Nanobody variants against dihydrodipicolinate reductase

The target is dihydrodipicolinate reductase from Rhodobacterales, possibly one domain of it.

Target sequence: MSRLFKTLSLSAAVFGLLATSALAEGFQRVEDEANFVKLVKDRDLKRFGIRLQVSDSGQIVGRAFGQDVTGKWDWQNGFFCRDLYLSGKALDPDNCQLVEVRGNTVRFTSDMGRGDSAALRIE

Starting nanobody, numbered sequentially along the chain: QLQLVESGGGLVQAGGSLRLSCTASGSAKALGWFRQGPGKEREFVASILVGSGSTYYVDSVKGRFTISRDNAKNTLYLQMNSLKSEDTAVYYCAALDVRNQPGFDHWGKGTRVTVSS

Every structure and every judgment of binding here comes from computation, not experiment.

The first variant combines L31M, L49R and R99G. In the parent, binder L31 grazes target F65, L49 rests against target Q67 and L86, and R99 makes a salt bridge to target D116 and a backbone hydrogen bond to target S110. The variant is far inferior by the score. It cannot be placed reliably on the target, and no single mutation can be blamed.

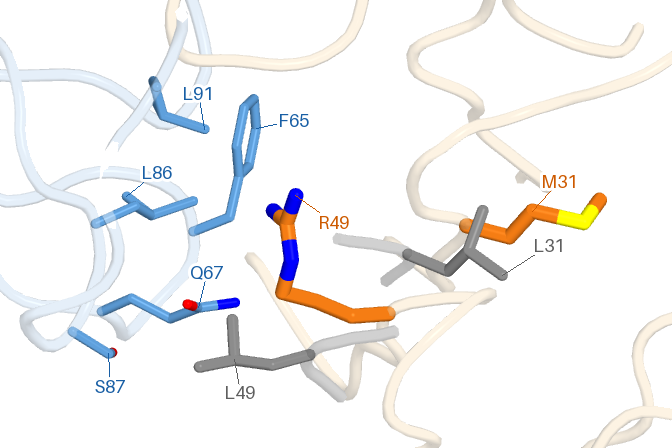
L49R and L31M near target F65, Q67 and L86, with old side chains gray, new ones orange and target residues blue. Only one of the repeated predictions is pictured each time, with dashes for its possible hydrogen bonds; the text goes by what most predictions agree on, which may be fewer bonds.

S47R, N100K and Q101M come together. Binder S47 lies against target F65 and hydrogen-bonds to its backbone and to target Q67, while binder N100 contacts target R82, D116 and S117, and Q101 meets target F108. By the score this is also far inferior. No dependable complex emerges to show which mutation is at fault.

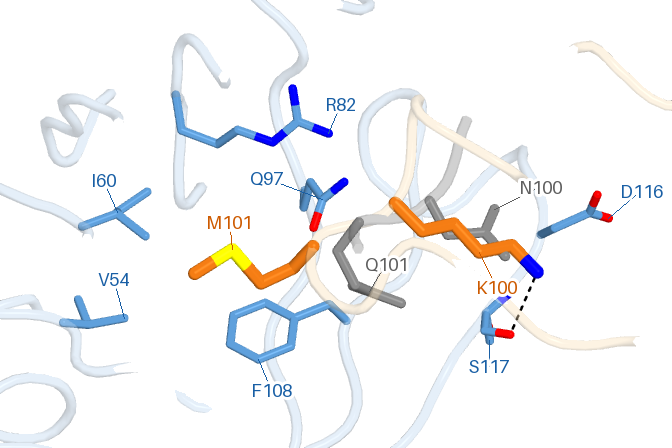
Q101M and N100K beside target R82, F108, D116 and S117.

S47N alone changes the serine that bonds to target F65 and Q67. The score puts it far below the parent, with no credible binding mode. Asparagine can also form hydrogen bonds, so the position probably depends on serine's small size and exact geometry.

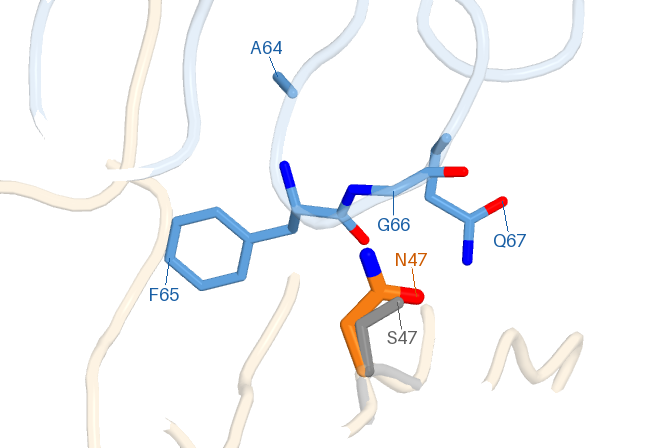
S47N laid onto the parent's pose, near target F65, G66 and Q67.

S54R replaces a serine that only brushes target Q67. Variant and parent score about equally. The arginine reaches target S87, but binder N100 loses its hydrogen bond to target S117, and such small changes may cancel.

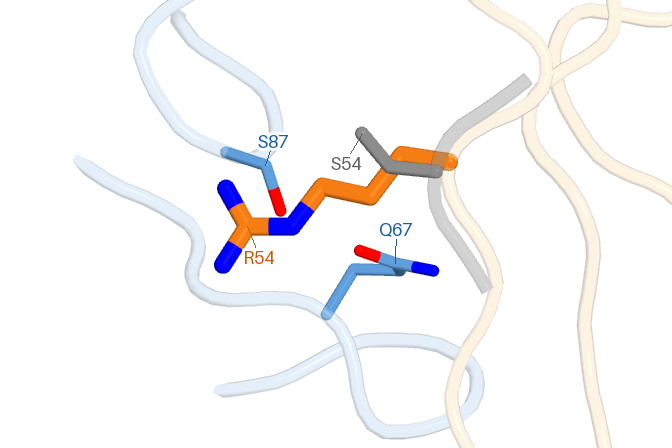
S54R with target Q67 and S87.

S47F and L49S alter the serine beside target F65 and the leucine against target Q67 and L86. The pair is far inferior by the score and has no trustworthy placement. Phenylalanine plausibly crowds the serine's site, although the loss of leucine may contribute.

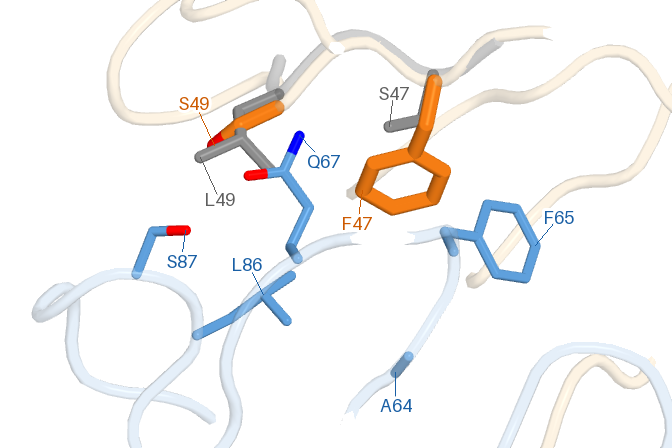
S47F and L49S laid onto the parent's pose, near target F65, Q67 and L86.

R99S and Q101I replace the arginine paired with target D116 and the glutamine against target F108. The score is essentially unchanged. Both new side chains touch the target only lightly, which suggests that this parent can do without the salt bridge.

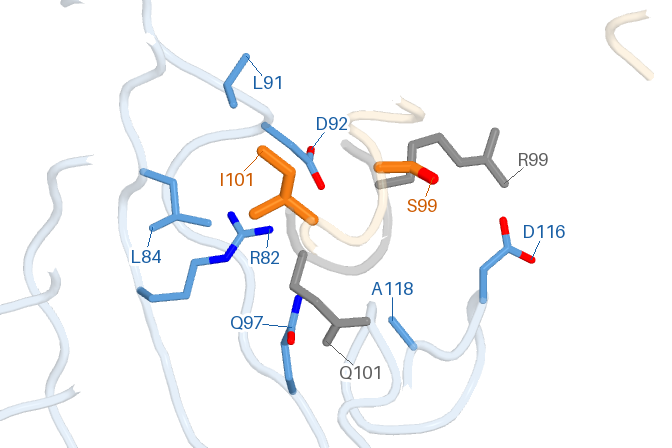
Q101I and R99S among target R82, L84, D92 and D116.

K29M changes a lysine that leans on target L91. This variant also ties with the parent. Methionine keeps the contact, so the lysine's charge seems to matter little.

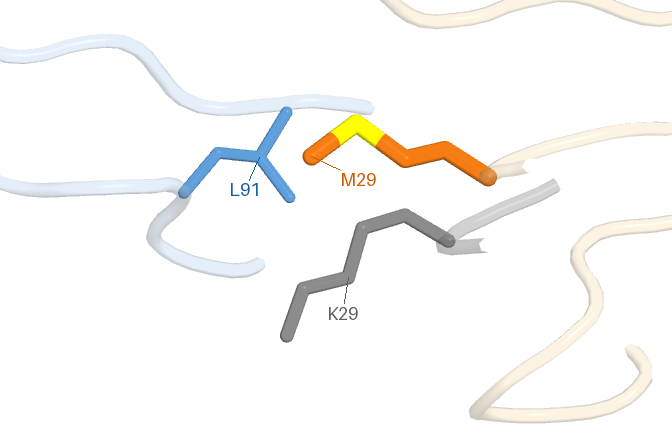
K29M beside target L91.

N100Y replaces the asparagine that touches target D116 and has hydrogen bonds involving backbone atoms with target R82 and S117. By the score it is neither superior nor inferior. Tyrosine retains only the contact with target D116, so the lost bonds may be dispensable or offset by the ring.

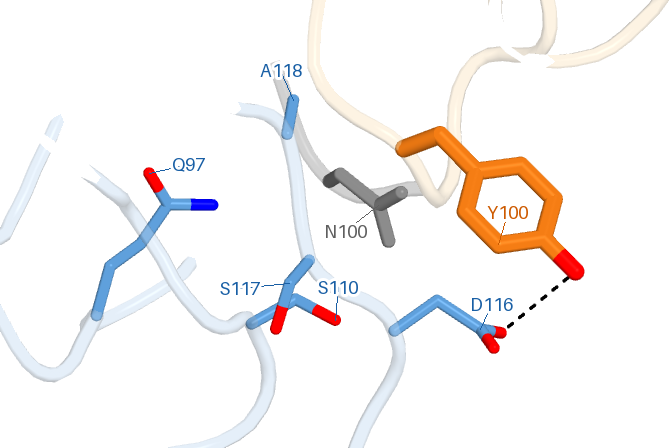
N100Y near target D116, S117 and A118.

N100S and Q101I change that same asparagine and the glutamine against target F108. The variant is superior by the score and becomes the parent. Binder S100 bonds through its backbone to target R82 and Q97, hydrogen-bonds to the backbone of target A118, and touches target F108 and S117. Binder I101 settles against target L52 and F108. A small residue may let the neighboring isoleucine reach this nonpolar patch, but neither mutation is tested alone, and Q101I brings no gain alongside R99S.

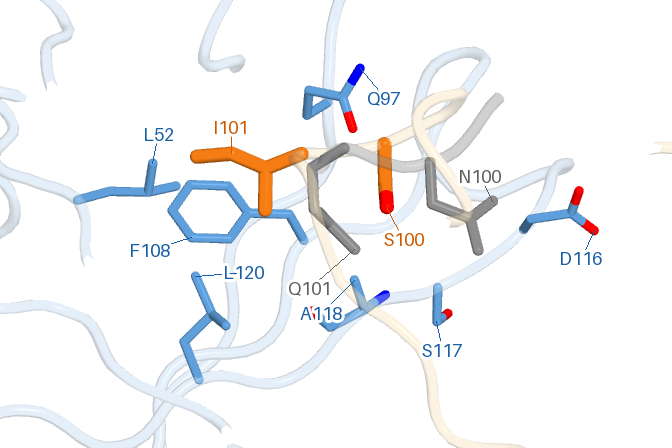
N100S and Q101I with target L52, Q97, F108 and A118.

The next variant carries A30L, L96N and G103M. Binder L96 sits among target I50, A64, F65 and L86, whereas A30 just reaches target L86 and G103 skims target I50 and A118. The result is inferior by the score. Binder L30 now presses on target L86 and M103 on target R47, I50 and A118, but binder N96 finds no lasting partner. Putting a polar amide in a nonpolar cluster is a likely cost, though it is not isolated.

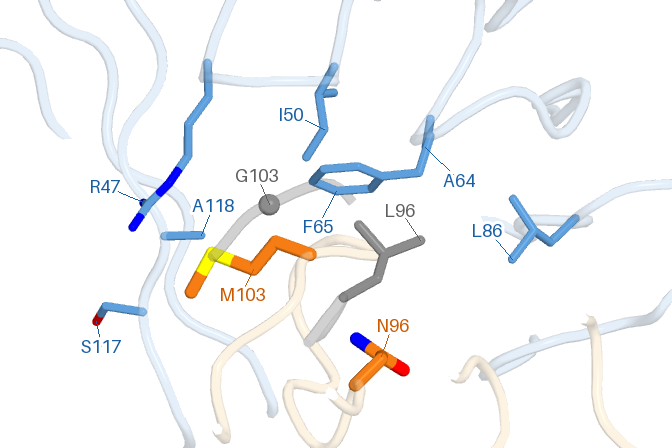
G103M and L96N near target R47, I50, F65 and L86.

P102W enlarges a proline that contacts target L52, V69 and L84. The score rates it inferior to the parent. Tryptophan reaches target L52, F80, F108, A118 and L120, yet binder V98 and S100 lose backbone hydrogen bonds to target R82, and S100 another to target Q97. The large ring apparently fills the hydrophobic patch at the price of displacing its own loop.

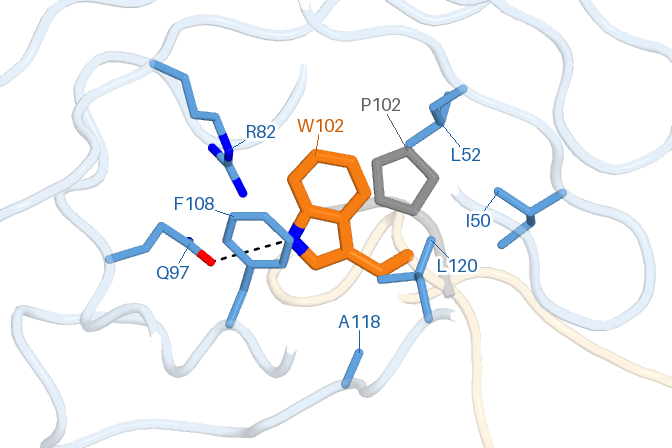
P102W among target L52, R82, Q97, F108 and L120.

G32L adds a side chain where glycine lies just within reach of target F65. It proves far inferior by the score, and no reliable complex is predicted. There is probably no room for leucine, either against the target's ring or within the nanobody.

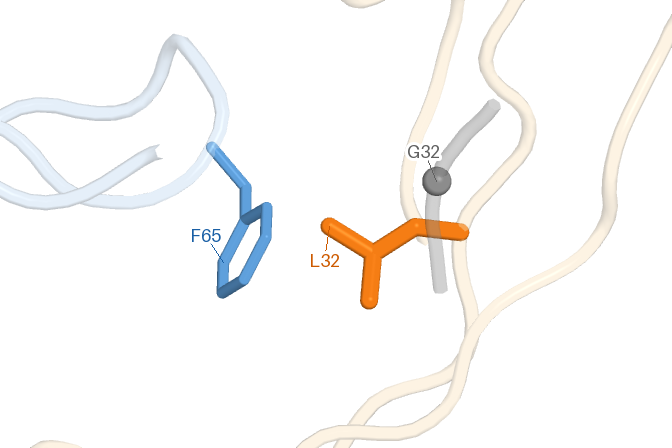
G32L beside target F65.

L49I and R99G change the leucine on target Q67 and L86 and the arginine that, in this parent, forms a salt bridge with target D111 and contacts target R82 and D116. This pair is inferior by the score. Isoleucine keeps the leucine's partners, while glycine makes backbone bonds to target Q97 and S110. The missing salt bridge, a more flexible loop or isoleucine's different shape could each be responsible.

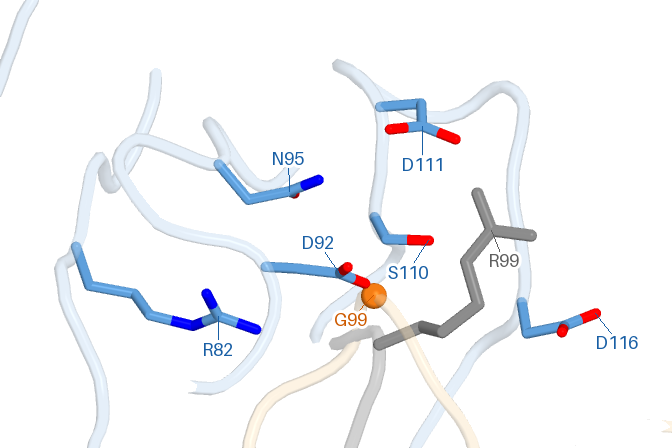
R99G near target R82, S110, D111 and D116.

A95D and S100R replace an alanine at the edge of target F65 and the serine bonded to target R82, Q97 and A118. By the score the variant is far inferior, and its position on the target is uncertain. A buried aspartate or a crowded arginine could explain this.

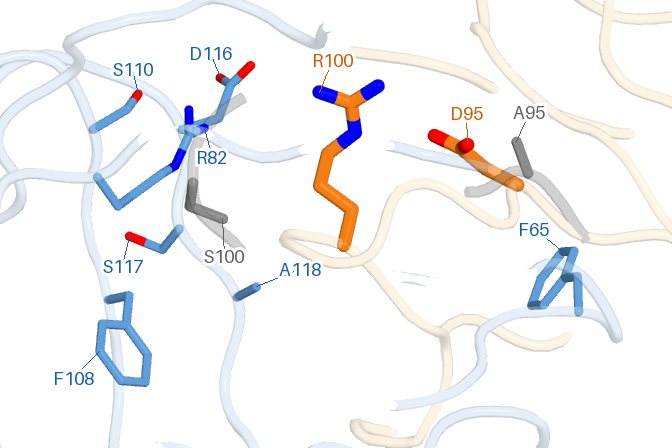
S100R and A95D laid onto the parent's pose, near target F65, R82 and F108.

S47L, Y56N and R99Q alter the serine bonded to target F65 and Q67, the tyrosine over target G66 and the arginine paired with target D111. The combination scores as far inferior. No convincing complex forms, which fits the other enlargements of binder S47 without clearing the accompanying mutations.

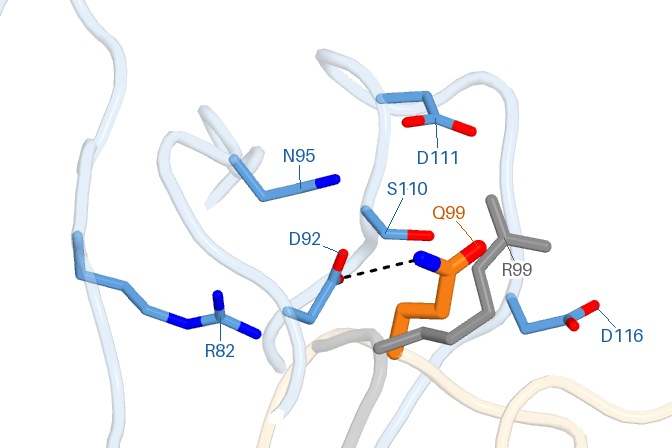
R99Q with target R82, D111 and D116.

A30L, L31M and L49V are made together. Binder A30 and L31 lightly touch target L86 and F65, respectively, and L49 lies against target Q67 and L86. The score finds this variant superior, and all three mutations pass into the new parent. Binder L30 spreads across target A64, F65, Q67 and L86, while binder V49 keeps the old partners and M31 stays marginal. The smaller valine may make room for the new leucine, although their contributions cannot be separated.

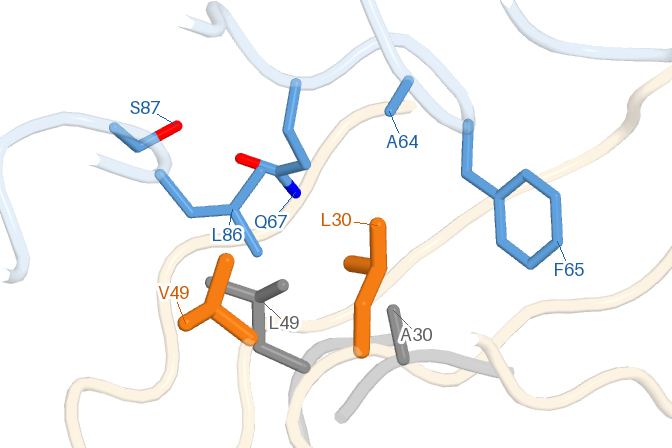
L49V and A30L against target A64, F65, Q67 and L86.

S47L, V49Q and D105S replace the serine at target F65, the valine on target Q67 and L86, and an aspartate that forms a salt bridge with target R47. The outcome is far inferior by the score. All three new residues make only glancing contact, and binder L30 comes away from target A64, F65 and Q67, suggesting that the fit around this target loop is disrupted.

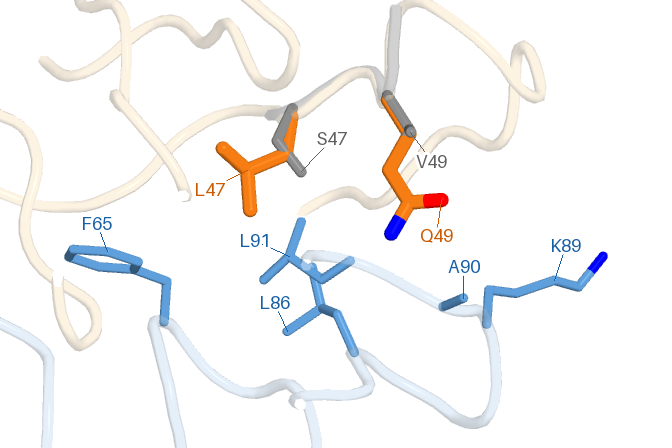
V49Q and S47L near target F65, L86 and K89, with the parent laid onto the variant's pose.

F104R changes a phenylalanine that, in this parent, rests against target D116. It is superior by the score and is kept. The arginine lies loosely near target R47, D116, S117 and A118. A positive charge may suit the acidic neighbor better than an aromatic ring does, but no salt bridge appears, and the contacts do not explain the gain.

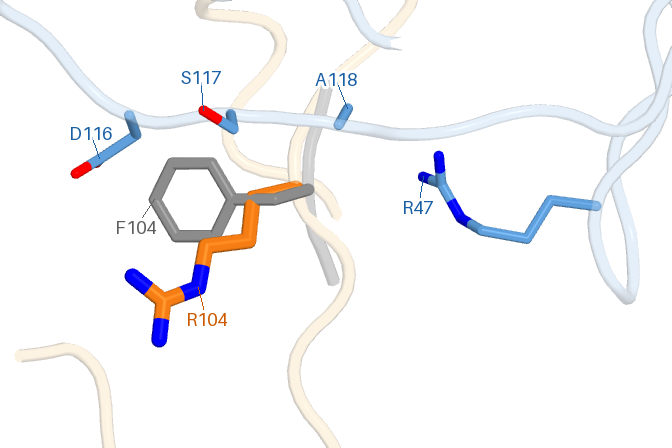
F104R near target R47, D116, S117 and A118.

The best design carries A30L, L31M, L49V, N100S, Q101I and F104R. It is far superior to the start by the score, and its interface is predicted with confidence.

Its sequence: QLQLVESGGGLVQAGGSLRLSCTASGSAKLMGWFRQGPGKEREFVASIVVGSGSTYYVDSVKGRFTISRDNAKNTLYLQMNSLKSEDTAVYYCAALDVRSIPGRDHWGKGTRVTVSS

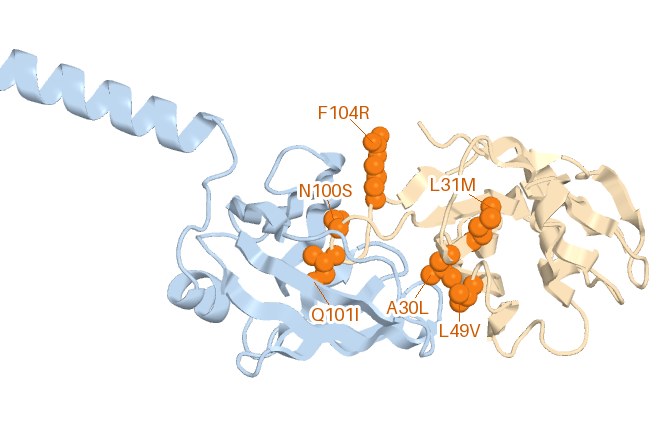
The whole final complex, with the target pale blue, the binder pale orange and side chains that differ from the start as orange spheres.

The predictions favor a binder that closely surrounds target F65 and its loop. Binder L30, F34, F44, A94 and L96 supply nonpolar surface around that ring, V49 covers target Q67 and L86, and S47 provides hydrogen bonds. Serine is the residue to keep at binder position 47, since every variant with something larger there is far inferior. Glycine is likewise preferred to leucine at binder position 32.

At a second patch, the predictions favor a small polar residue at binder position 100 together with a hydrophobic one at 101, which reaches target L52, I60, F80 and F108. Proline is preferred to tryptophan at binder position 102. Binder R99 and D105 pair with target D111 and R47, though neither is tested alone, and arginine outscores phenylalanine at binder position 104. The substitutions tried at binder positions 29 and 54 make little difference. The changes to avoid are added bulk at binder positions 32, 47 and 102 and, on the weaker evidence of combined mutations, polar or charged residues at 49, 95 and 96 and long basic ones at 100.